Interviewer: How does a binder grip a small hydrophobic patch surrounded by charged side chains? That is the problem at this site on a putative DNA-binding domain-containing protein from Alphaproteobacteria.

The target sequence is: MLEQPIDTIDEASLFRLIDNQVAEGRDLDFKRDLPGGNDEETREFLADVTAMANAQGGHIIYGIEEDAGLAVRLPGLEVADPDAQILRLEGKLQTGVDPRLIGVQTHWVQLANGRGAMIMRIPGSLSAPHRVTYKGSSRFWGRNSRGKYELVS

The starting minibinder is: ESAAVREWKERKLKIFERYMKRRAERRARRAAAGGAGGKKRRKAEEDEDDDADDLSDATLELILARILS

Backbone model:
Amino acid sequence: MLEQPIDTIDEASLFRLIDNQVAEGRDLDFKRDLPGGNDEETREFLADVTAMANAQGGHIIYGIEEDAGLAVRLPGLEVADPDAQILRLEGKLQTGVDPRLIGVQTHWVQLANGRGAMIMRIPGSLSAPHRVTYKGSSRFWGRNSRGKYELVS
Amino acid sequence: ESAAVREWKERKLKIFERYMKRRAERRARRAAAGGAGGKKRRKAEEDEDDDADDLSDATLELILARILS
């Protein structure tokens, strides 16, 4: 569904997820909001991204609403400077993950309602497993059809 | 370094440059509009400011260093 050049993903692409009742799963994750700046949200963001990189890769869609795992609405994100948000999230990835992730791409989709959506494409990594090291932690995450899970010793 | 990794780095650099240009434009606009009293924009003290979303210089230096490495 989203296996096209990332810059070609547009509002119609996202509404097709809703129209086709696409479920989140191993390679697709729906988020209503961007991660905030606090520690809990930062850890969750890093866990979400590394879980996909440690599996076979996939997409995280920010600004889309799910119900029972299905895409249902596209309310969008109120963001004044999308590039600032892209760089902020890149900064978290570059400082909170080891080994560093290569190839993660981020794209802003302008919506007709004046808001936008943010698409993060995460390749499955040949350097996996990546661990979340934010604030001195060392936690590994995987992903299956039900979502992310922690790989505990 | 593969062509795919180079293209990925170039994409990140384009985003970085675009952000820096917009930040410079926002700051120039504020400087040009910087009122004599400095209080013209208040409707509530808690309102968001464009500069509130600005990344710190330290963060930008780290991001750039990691792009170029």
């Amino acid at each position: 569904m989203l296996e096209q050049p990332i810059d070609t993903i547009d509002e119609a692409s996202l509404f097709r997820l809703i129209d086709n009742q696409v479920a989140e799963g191993r390679d697709l994750d729906f988020k209503r909001d961007l991660p905030g700046g606090n520690d809990e949200e930062t850890r969750e963001f890093l866990a979400d991204v590394t879980a996909m990189a440690n599996a076979q890769g996939g997409h995280i869609i920010y600004g889309i609403e799910e119900d029972a795992g299905l895409a249902v609405r596209l309310p969008g994100l109120e963001v004044a400077d999308p590039d600032a948000q892209i760089l902020r999230l890149e900064g978290k990835l570059q400082t909170g993950v080891d080994p560093r992730l290569i190839g993660v791409q981020t794209h802003w989709v302008q919506l007709a309602n004046g808001r936008g959506a943010m698409i993060m494409r995460i390749p499955g990594s040949l350097s996996a497993p990546h661990r979340v090291t934010y604030k001195g932690s060392s936690r590994f995450w995987g992903r299956n059809s039900r979502g992310k899970y922690e790989l505990v010793s | 370094e593969s062509a795919a990794v180079r293209e990925w780095k170039e994409r990140k650099l384009k985003i970085f440059e675009r952000y820096m240009k917009r930040r410079a434009e926002r700051r120039a606009r504020r400087a040009a509009a910087g009122g004599a009293g400095g209080k013209k924009r208040r409707k509530a003290e808690e309102d968001e400011d464009d500069d509130a979303d600005d990344l710190s210089d330290a963060t930008l230096e780290l991001i750039l260093a990691r792009i170029l490495s």

Designer: Everything said here about binding, structures and outcomes alike, is computed rather than measured. The binder's first helix lays I15, F16 and Y19 around target L87 and sets W8 against target I102 and G103. Its arginines pair with target D7, D81 and D83, while a loop and the third helix add further packing.

Interviewer: What happens with R18Y?

Designer: R18, in the first helix, rests against target D83 and forms a salt bridge with it. The replacement is strongly disfavored by the calculation, and the variant has no reliable placement on the target. Tyrosine cannot supply a positive charge, which probably matters beside this aspartate.

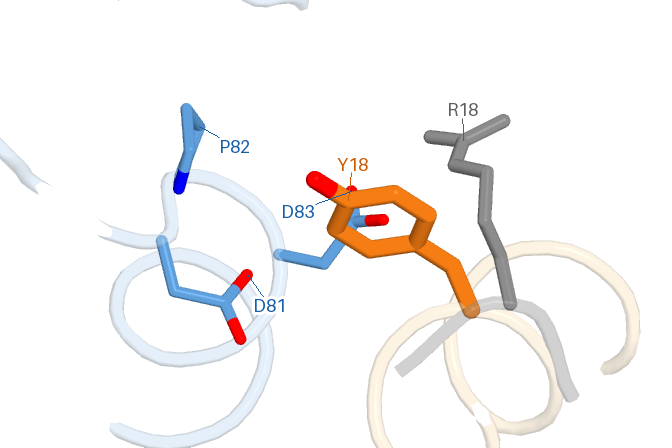
R18Y is overlaid on the earlier pose near target D81 and D83, with the old side chain gray, the new one orange and target residues blue. Here and below, any dashes link polar atoms that lie close in one sampled model; the text goes by what most predictions agree on, which may be fewer bonds.

Interviewer: And K12M, on the same helix?

Designer: K12 makes a salt bridge with target E90 but also sits near the positive target R100. Predicted binding is stronger, so this variant becomes the current lead. M12 packs against target E90, as W8 now does, while V5 meets target I102 and E7 hydrogen-bonds to target Q105. Methionine plausibly keeps lysine's reach while removing the repulsion.

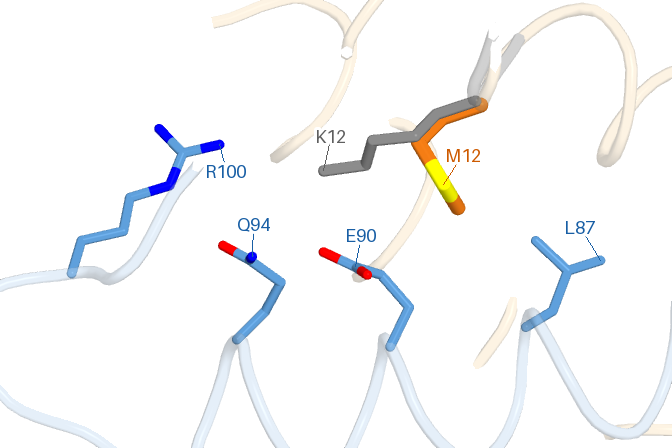
K12M is shown with target L87, E90, Q94 and R100.

Interviewer: How does Y19L+I63Q+R66S compare?

Designer: Y19 covers target A84 and L87. In the third helix, I63 contacts target L87 and G91, and R66 engages target Q94 and R100. The variant comes out far behind in the prediction. L19 touches target D83 and A84 but misses target L87, which Q63 only grazes, and S66 keeps just a backbone hydrogen bond to target R100. Uncovering the leucine is a likely cost, though the replacements cannot be judged separately.

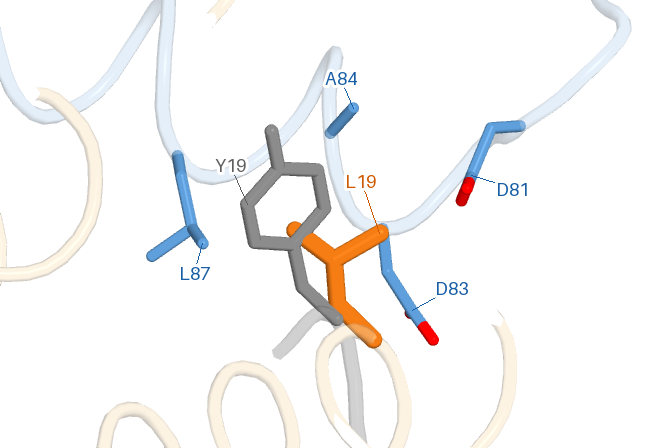
Y19L appears beside target D83, A84 and L87.

Interviewer: What about Y19K+L62G+I63S?

Designer: Y19 and I63 share target L87, and L62 leans on target T95 from the third helix. The predicted loss is large, with no dependable bound arrangement. All three replacements reduce hydrophobic surface, and glycine may also loosen the helix.

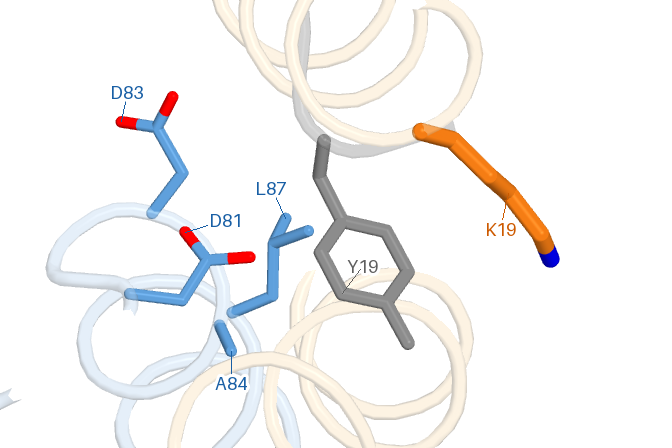
Y19K is overlaid on the earlier pose near target D83, A84 and L87.

Interviewer: Where does R11Y+R18S+I63K land?

Designer: R11, in the first helix, pairs with target D7, packs against target Q105 and hydrogen-bonds to the backbone of target T106. R18 holds target D83, and I63 touches target L87 and G91. Predicted binding is much weaker. Y11 keeps the old contacts except the salt bridge, S18 offers target D83 only a hydrogen bond, and K63 still reaches target L87. Neutral contacts may be poor substitutes for those charge pairs, but binder L55 also loses its packing.

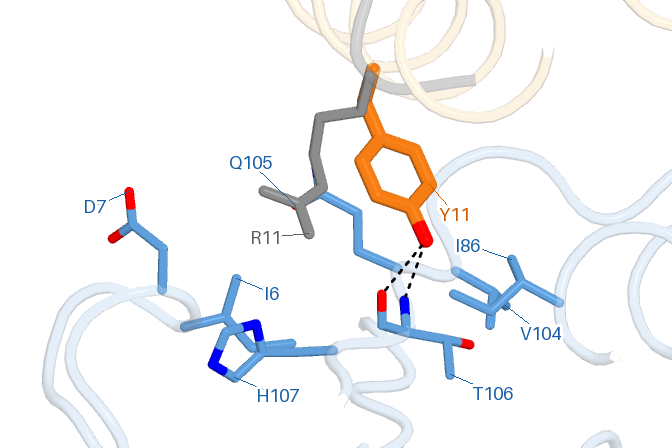
R11Y is shown among target D7, Q105 and T106.

Interviewer: And R11V+Y19H+L55N?

Designer: R11 bridges to target D7, Y19 lies over target A84 and L87, and the loop residue L55 contacts target L87 and R88. This combination is predicted to be very harmful, and no trustworthy pose emerges. Removing a charge pair while making the leucine's surroundings more polar could explain it.

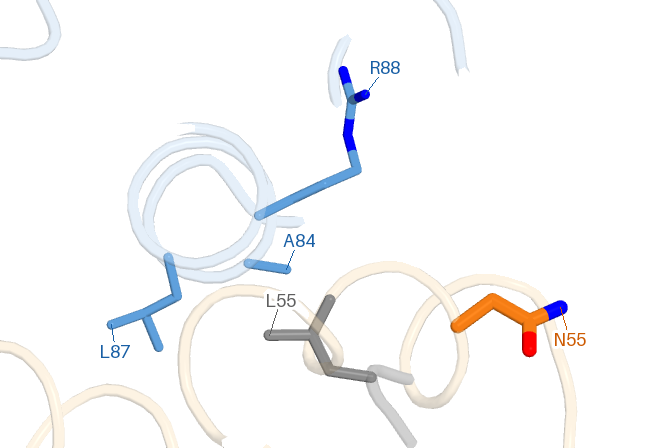
L55N is overlaid on the earlier pose beside target A84, L87 and R88.

Interviewer: What does G34A+E48A+A52E do?

Designer: G34 in the first helix and E48 and A52 in the second have no lasting contact with the target. The prediction is essentially unchanged, and the K12M design remains the current lead. The new residues also stay off the interface, which presumably makes them easy to accommodate.

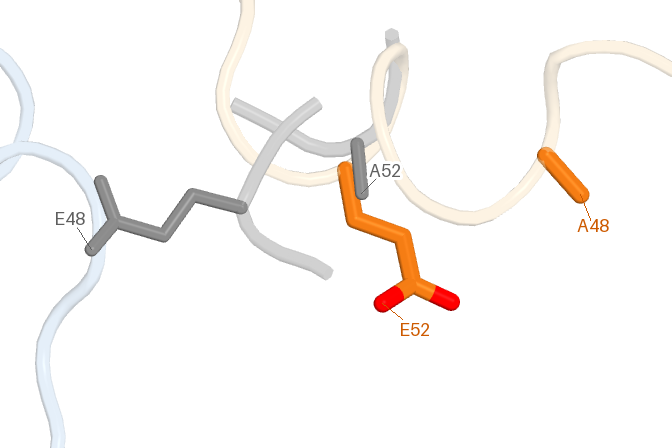
E48A and A52E are shown with the old binder overlaid on the new pose and no target residue close enough to draw.

Interviewer: How about I15Y+Y19N+R66Q?

Designer: I15 nestles among target D83, I86 and L87, next to Y19 on target A84 and L87. R66 meets target Q94 and R100. The calculation strongly disfavors the variant. Yet Y15 keeps its neighbors and adds a hydrogen bond to the backbone of target T106, N19 still touches target L87, and Q66 retains both partners. Elsewhere, F16 slips off target L87 and R26 loses its salt bridge with target D81. The central fit may be poorer, but the contacts explain the size of the loss only partly.

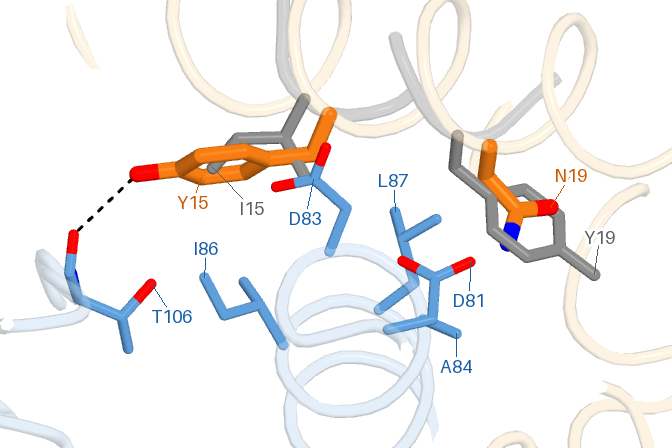
I15Y and Y19N appear with target D83, I86, L87 and T106.

Interviewer: What comes of E7P+R11M+R18Y?

Designer: E7 hydrogen-bonds to target Q105, while R11 and R18 pair with target D7 and D83. A large predicted loss follows, leaving the binder's position uncertain. Neither salt bridge is possible any longer, and proline may distort the first helix.

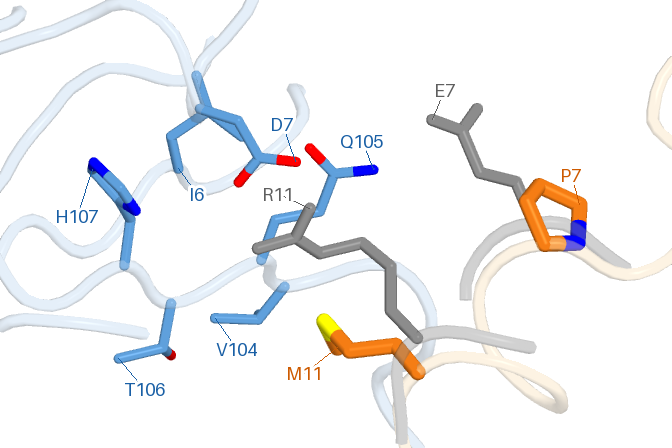
R11M and E7P are overlaid on the earlier pose near target D7, Q105 and T106.

Interviewer: And R22Q alone?

Designer: In the current lead, R22 rests against target D81, one helical turn beyond R18. The replacement is predicted to be harmless, but brings no gain and is not kept. Q22 has no steady partner, suggesting that this peripheral contact matters less than the charge pair at R18.

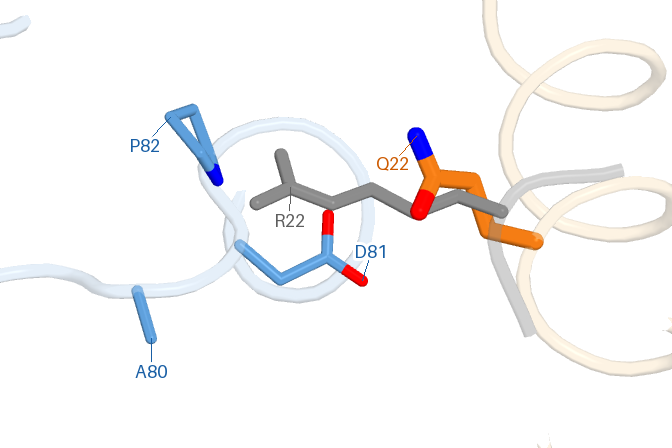
R22Q is shown near target A80, D81 and P82.

Interviewer: What happens with I15M+Y19D+R26L?

Designer: I15 and Y19 flank target L87, and R26, farther along the first helix, pairs with target D81. The variant falls far behind in the prediction, without a credible pose. D19 would put a negative charge near target D81 and D83 just as a positive one disappears, so repulsion may compound lost packing.

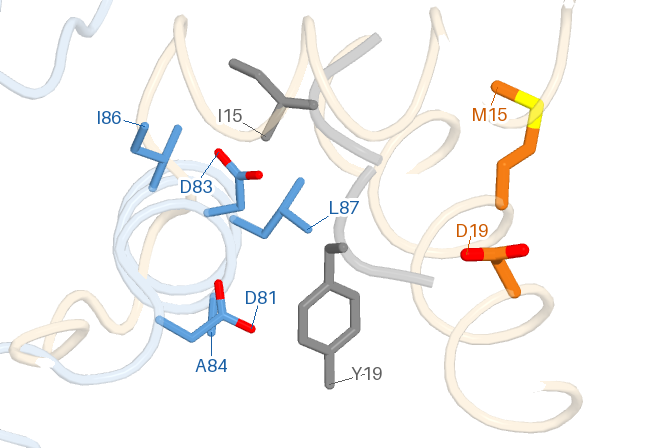
I15M and Y19D are overlaid on the earlier pose with target D81, D83, I86 and L87.

Interviewer: How does A4L+D53N+L55V fare?

Designer: A4, early in the first helix, has no steady partner. D53, in the second, touches target D81 and hydrogen-bonds to its backbone, while L55 contacts target L87 and R88. The variant comes out ahead in the prediction, and all three replacements join K12M in the current lead. L4 reaches target G103 and P123, N53 leaves the interface, and V55 sits on target A84 and L87. W8 also gains a hydrogen bond to target E90, and R22 a salt bridge with target D83. Added hydrophobic contact and less crowding of acids may both contribute.

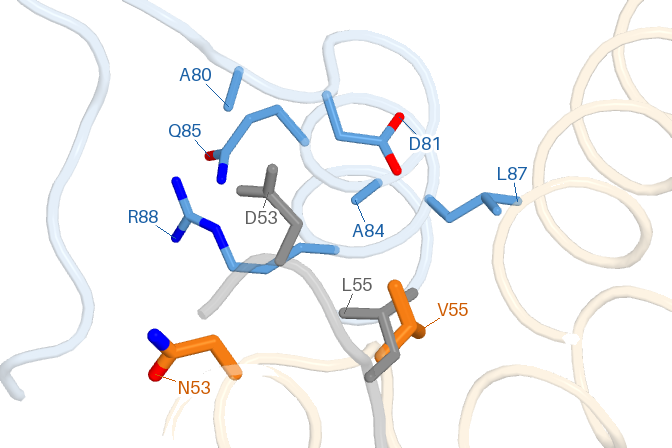
L55V and D53N appear beside target D81, A84, L87 and R88.

Interviewer: What about S69Q?

Designer: S69 ends the binder chain and has no persistent target contact in the current lead. Predicted binding is about the same, so serine stays. Q69 merely brushes target R100, probably too lightly to matter.

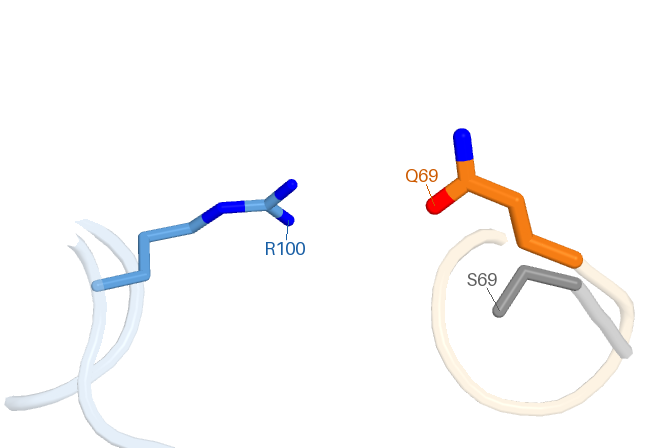
S69Q is shown with target R100.

Interviewer: And A3E?

Designer: A3 sits beside L4 without engaging the target. The calculation has no clear preference, and the replacement is not carried forward. E3 finds no partner either, and L4 loses contact with target G103 at no evident cost.

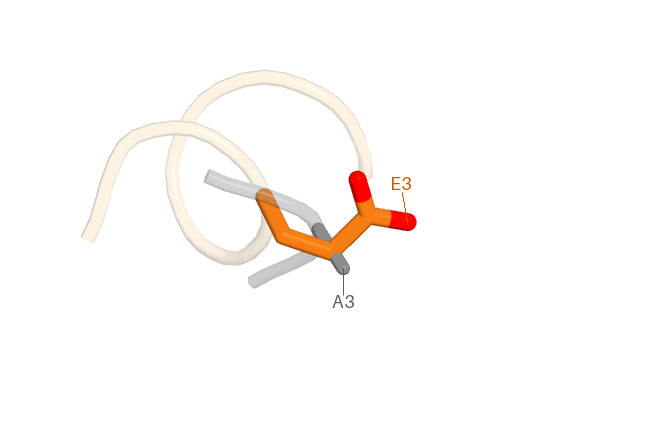
A3E is shown with no target residue close enough to draw.

Interviewer: Where does F16V+A58S+S69Q land?

Designer: F16 now only skims target L87, while A58 in the third helix and S69 lack stable contacts. The variant comes out level in the prediction, leaving the current lead in place. V16 skims the same leucine, S58 stays clear and Q69 grazes target R100. The aromatic ring at position 16 appears dispensable here.

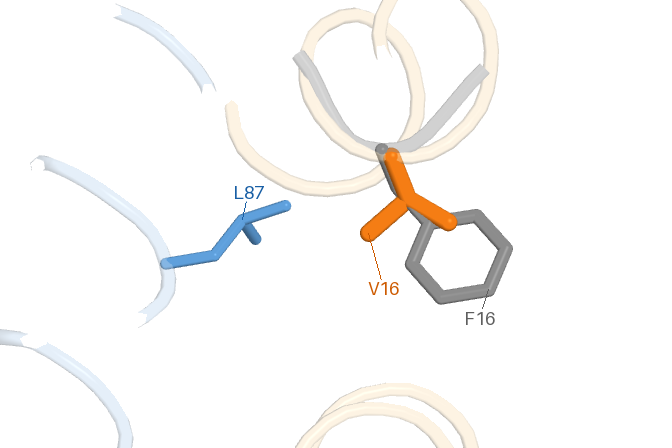
F16V appears next to target L87.

Interviewer: What does R66E do?

Designer: R66 hydrogen-bonds to target Q94 and lies against target R100, despite their like charges. The reversal is predicted to be neutral and is not adopted. E66 forms a salt bridge with target R100 and touches target I102, but the hydrogen bond to target Q94 goes, as does the one from W8 to target E90. These changes may cancel.

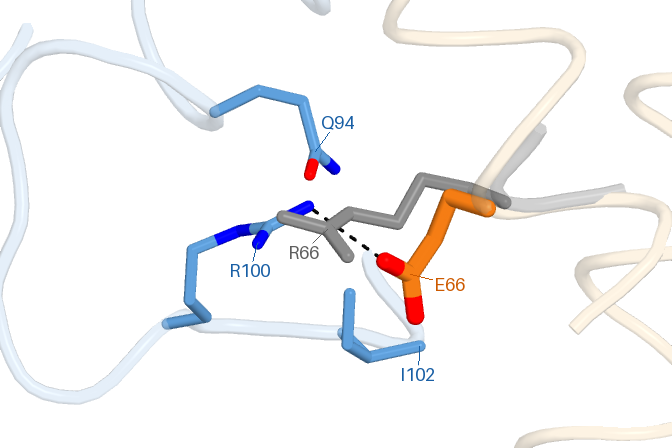
R66E is shown among target Q94, R100 and I102.

Interviewer: How about L4E+R42A+V55L?

Designer: L4 contacts target G103 and P123, R42 lies in a loop off the interface, and V55 covers target A84 and L87. Predicted binding is weaker. E4 hardly reaches the old partners, L55 returns to target L87 and R88, and A42 remains uninvolved. Glutamate probably suits the nonpolar spot by the proline poorly, although the reversal at position 55 could share responsibility.

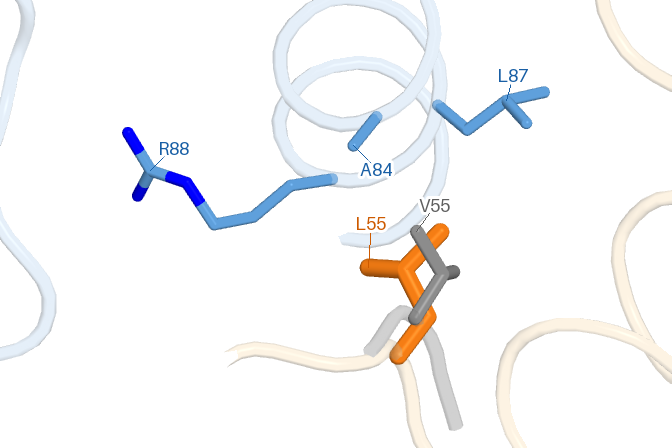
V55L appears with target A84, L87 and R88.

Interviewer: And V5S+A52E+S69Q?

Designer: V5 rests on target I102, while A52 and S69 have no regular partners. There is neither a predicted gain nor a loss, so the current lead stands. S5 and Q69 make only glancing contact with target I102 and R100 respectively, E52 makes none, and L4 leaves target G103. The valine's packing seems to contribute little.

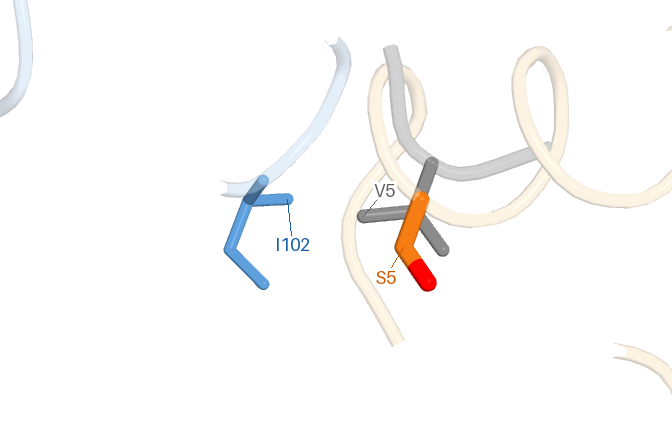
V5S is shown beside target I102.

Interviewer: What happens with A52E+A58S+S69Q?

Designer: None of the three original residues holds a steady target contact. The combination is predicted to be harmless, with no advantage. Only Q69 brushes the target, at R100, so the interface probably changes very little.

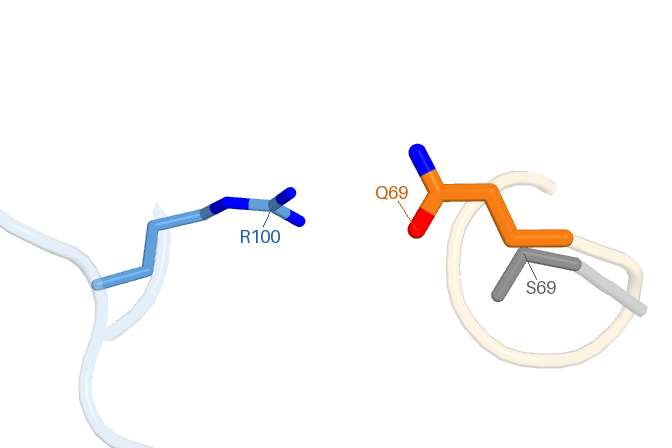
S69Q appears near target R100.

Interviewer: Which design is best overall?

Designer: The calculation favors K12M+A4L+D53N+L55V, which comes out ahead of the start and has a confidently predicted interface.

Its sequence is: ESALVREWKERMLKIFERYMKRRAERRARRAAAGGAGGKKRRKAEEDEDDDANDVSDATLELILARILS

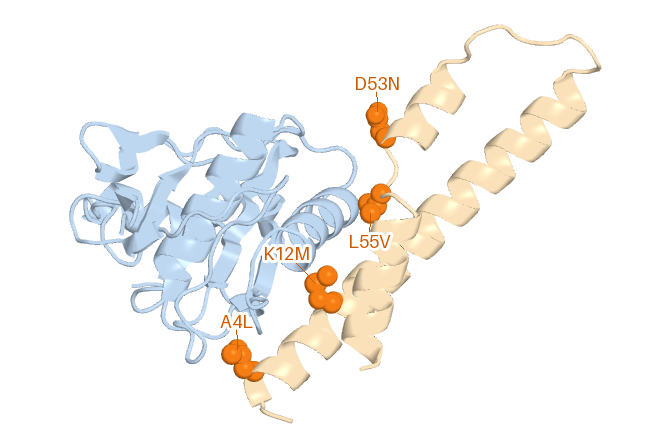
The whole final complex shows the target in pale blue and the binder in pale orange, with side chains that differ from the start as orange spheres.

Interviewer: So what does this target want from a binder?

Designer: The predictions favor hydrophobic cover over target L87, supplied by I15, Y19, V55 and I63, with positive side chains at R11 and R18 facing target D7 and D83. They prefer methionine to lysine at position 12, near target E90 and R100, and appear to favor a nonpolar side chain at position 4 that reaches target P123. W8 spans target E90 and G103, though no variant tests it. The evidence is most direct for positions 12 and 18, where single replacements shift the outcome.

Positions 3, 5, 16, 22 and 69 tolerate the replacements tried, as do 34, 48, 52 and 58, and a new salt bridge at 66 brings no net predicted gain. By contrast, every variant that alters R11, I15, Y19 or I63 falls far behind, always alongside other replacements. The predictions therefore favor keeping those residues and R18, and avoiding small, polar or charged substitutes for the side chains that cover target L87.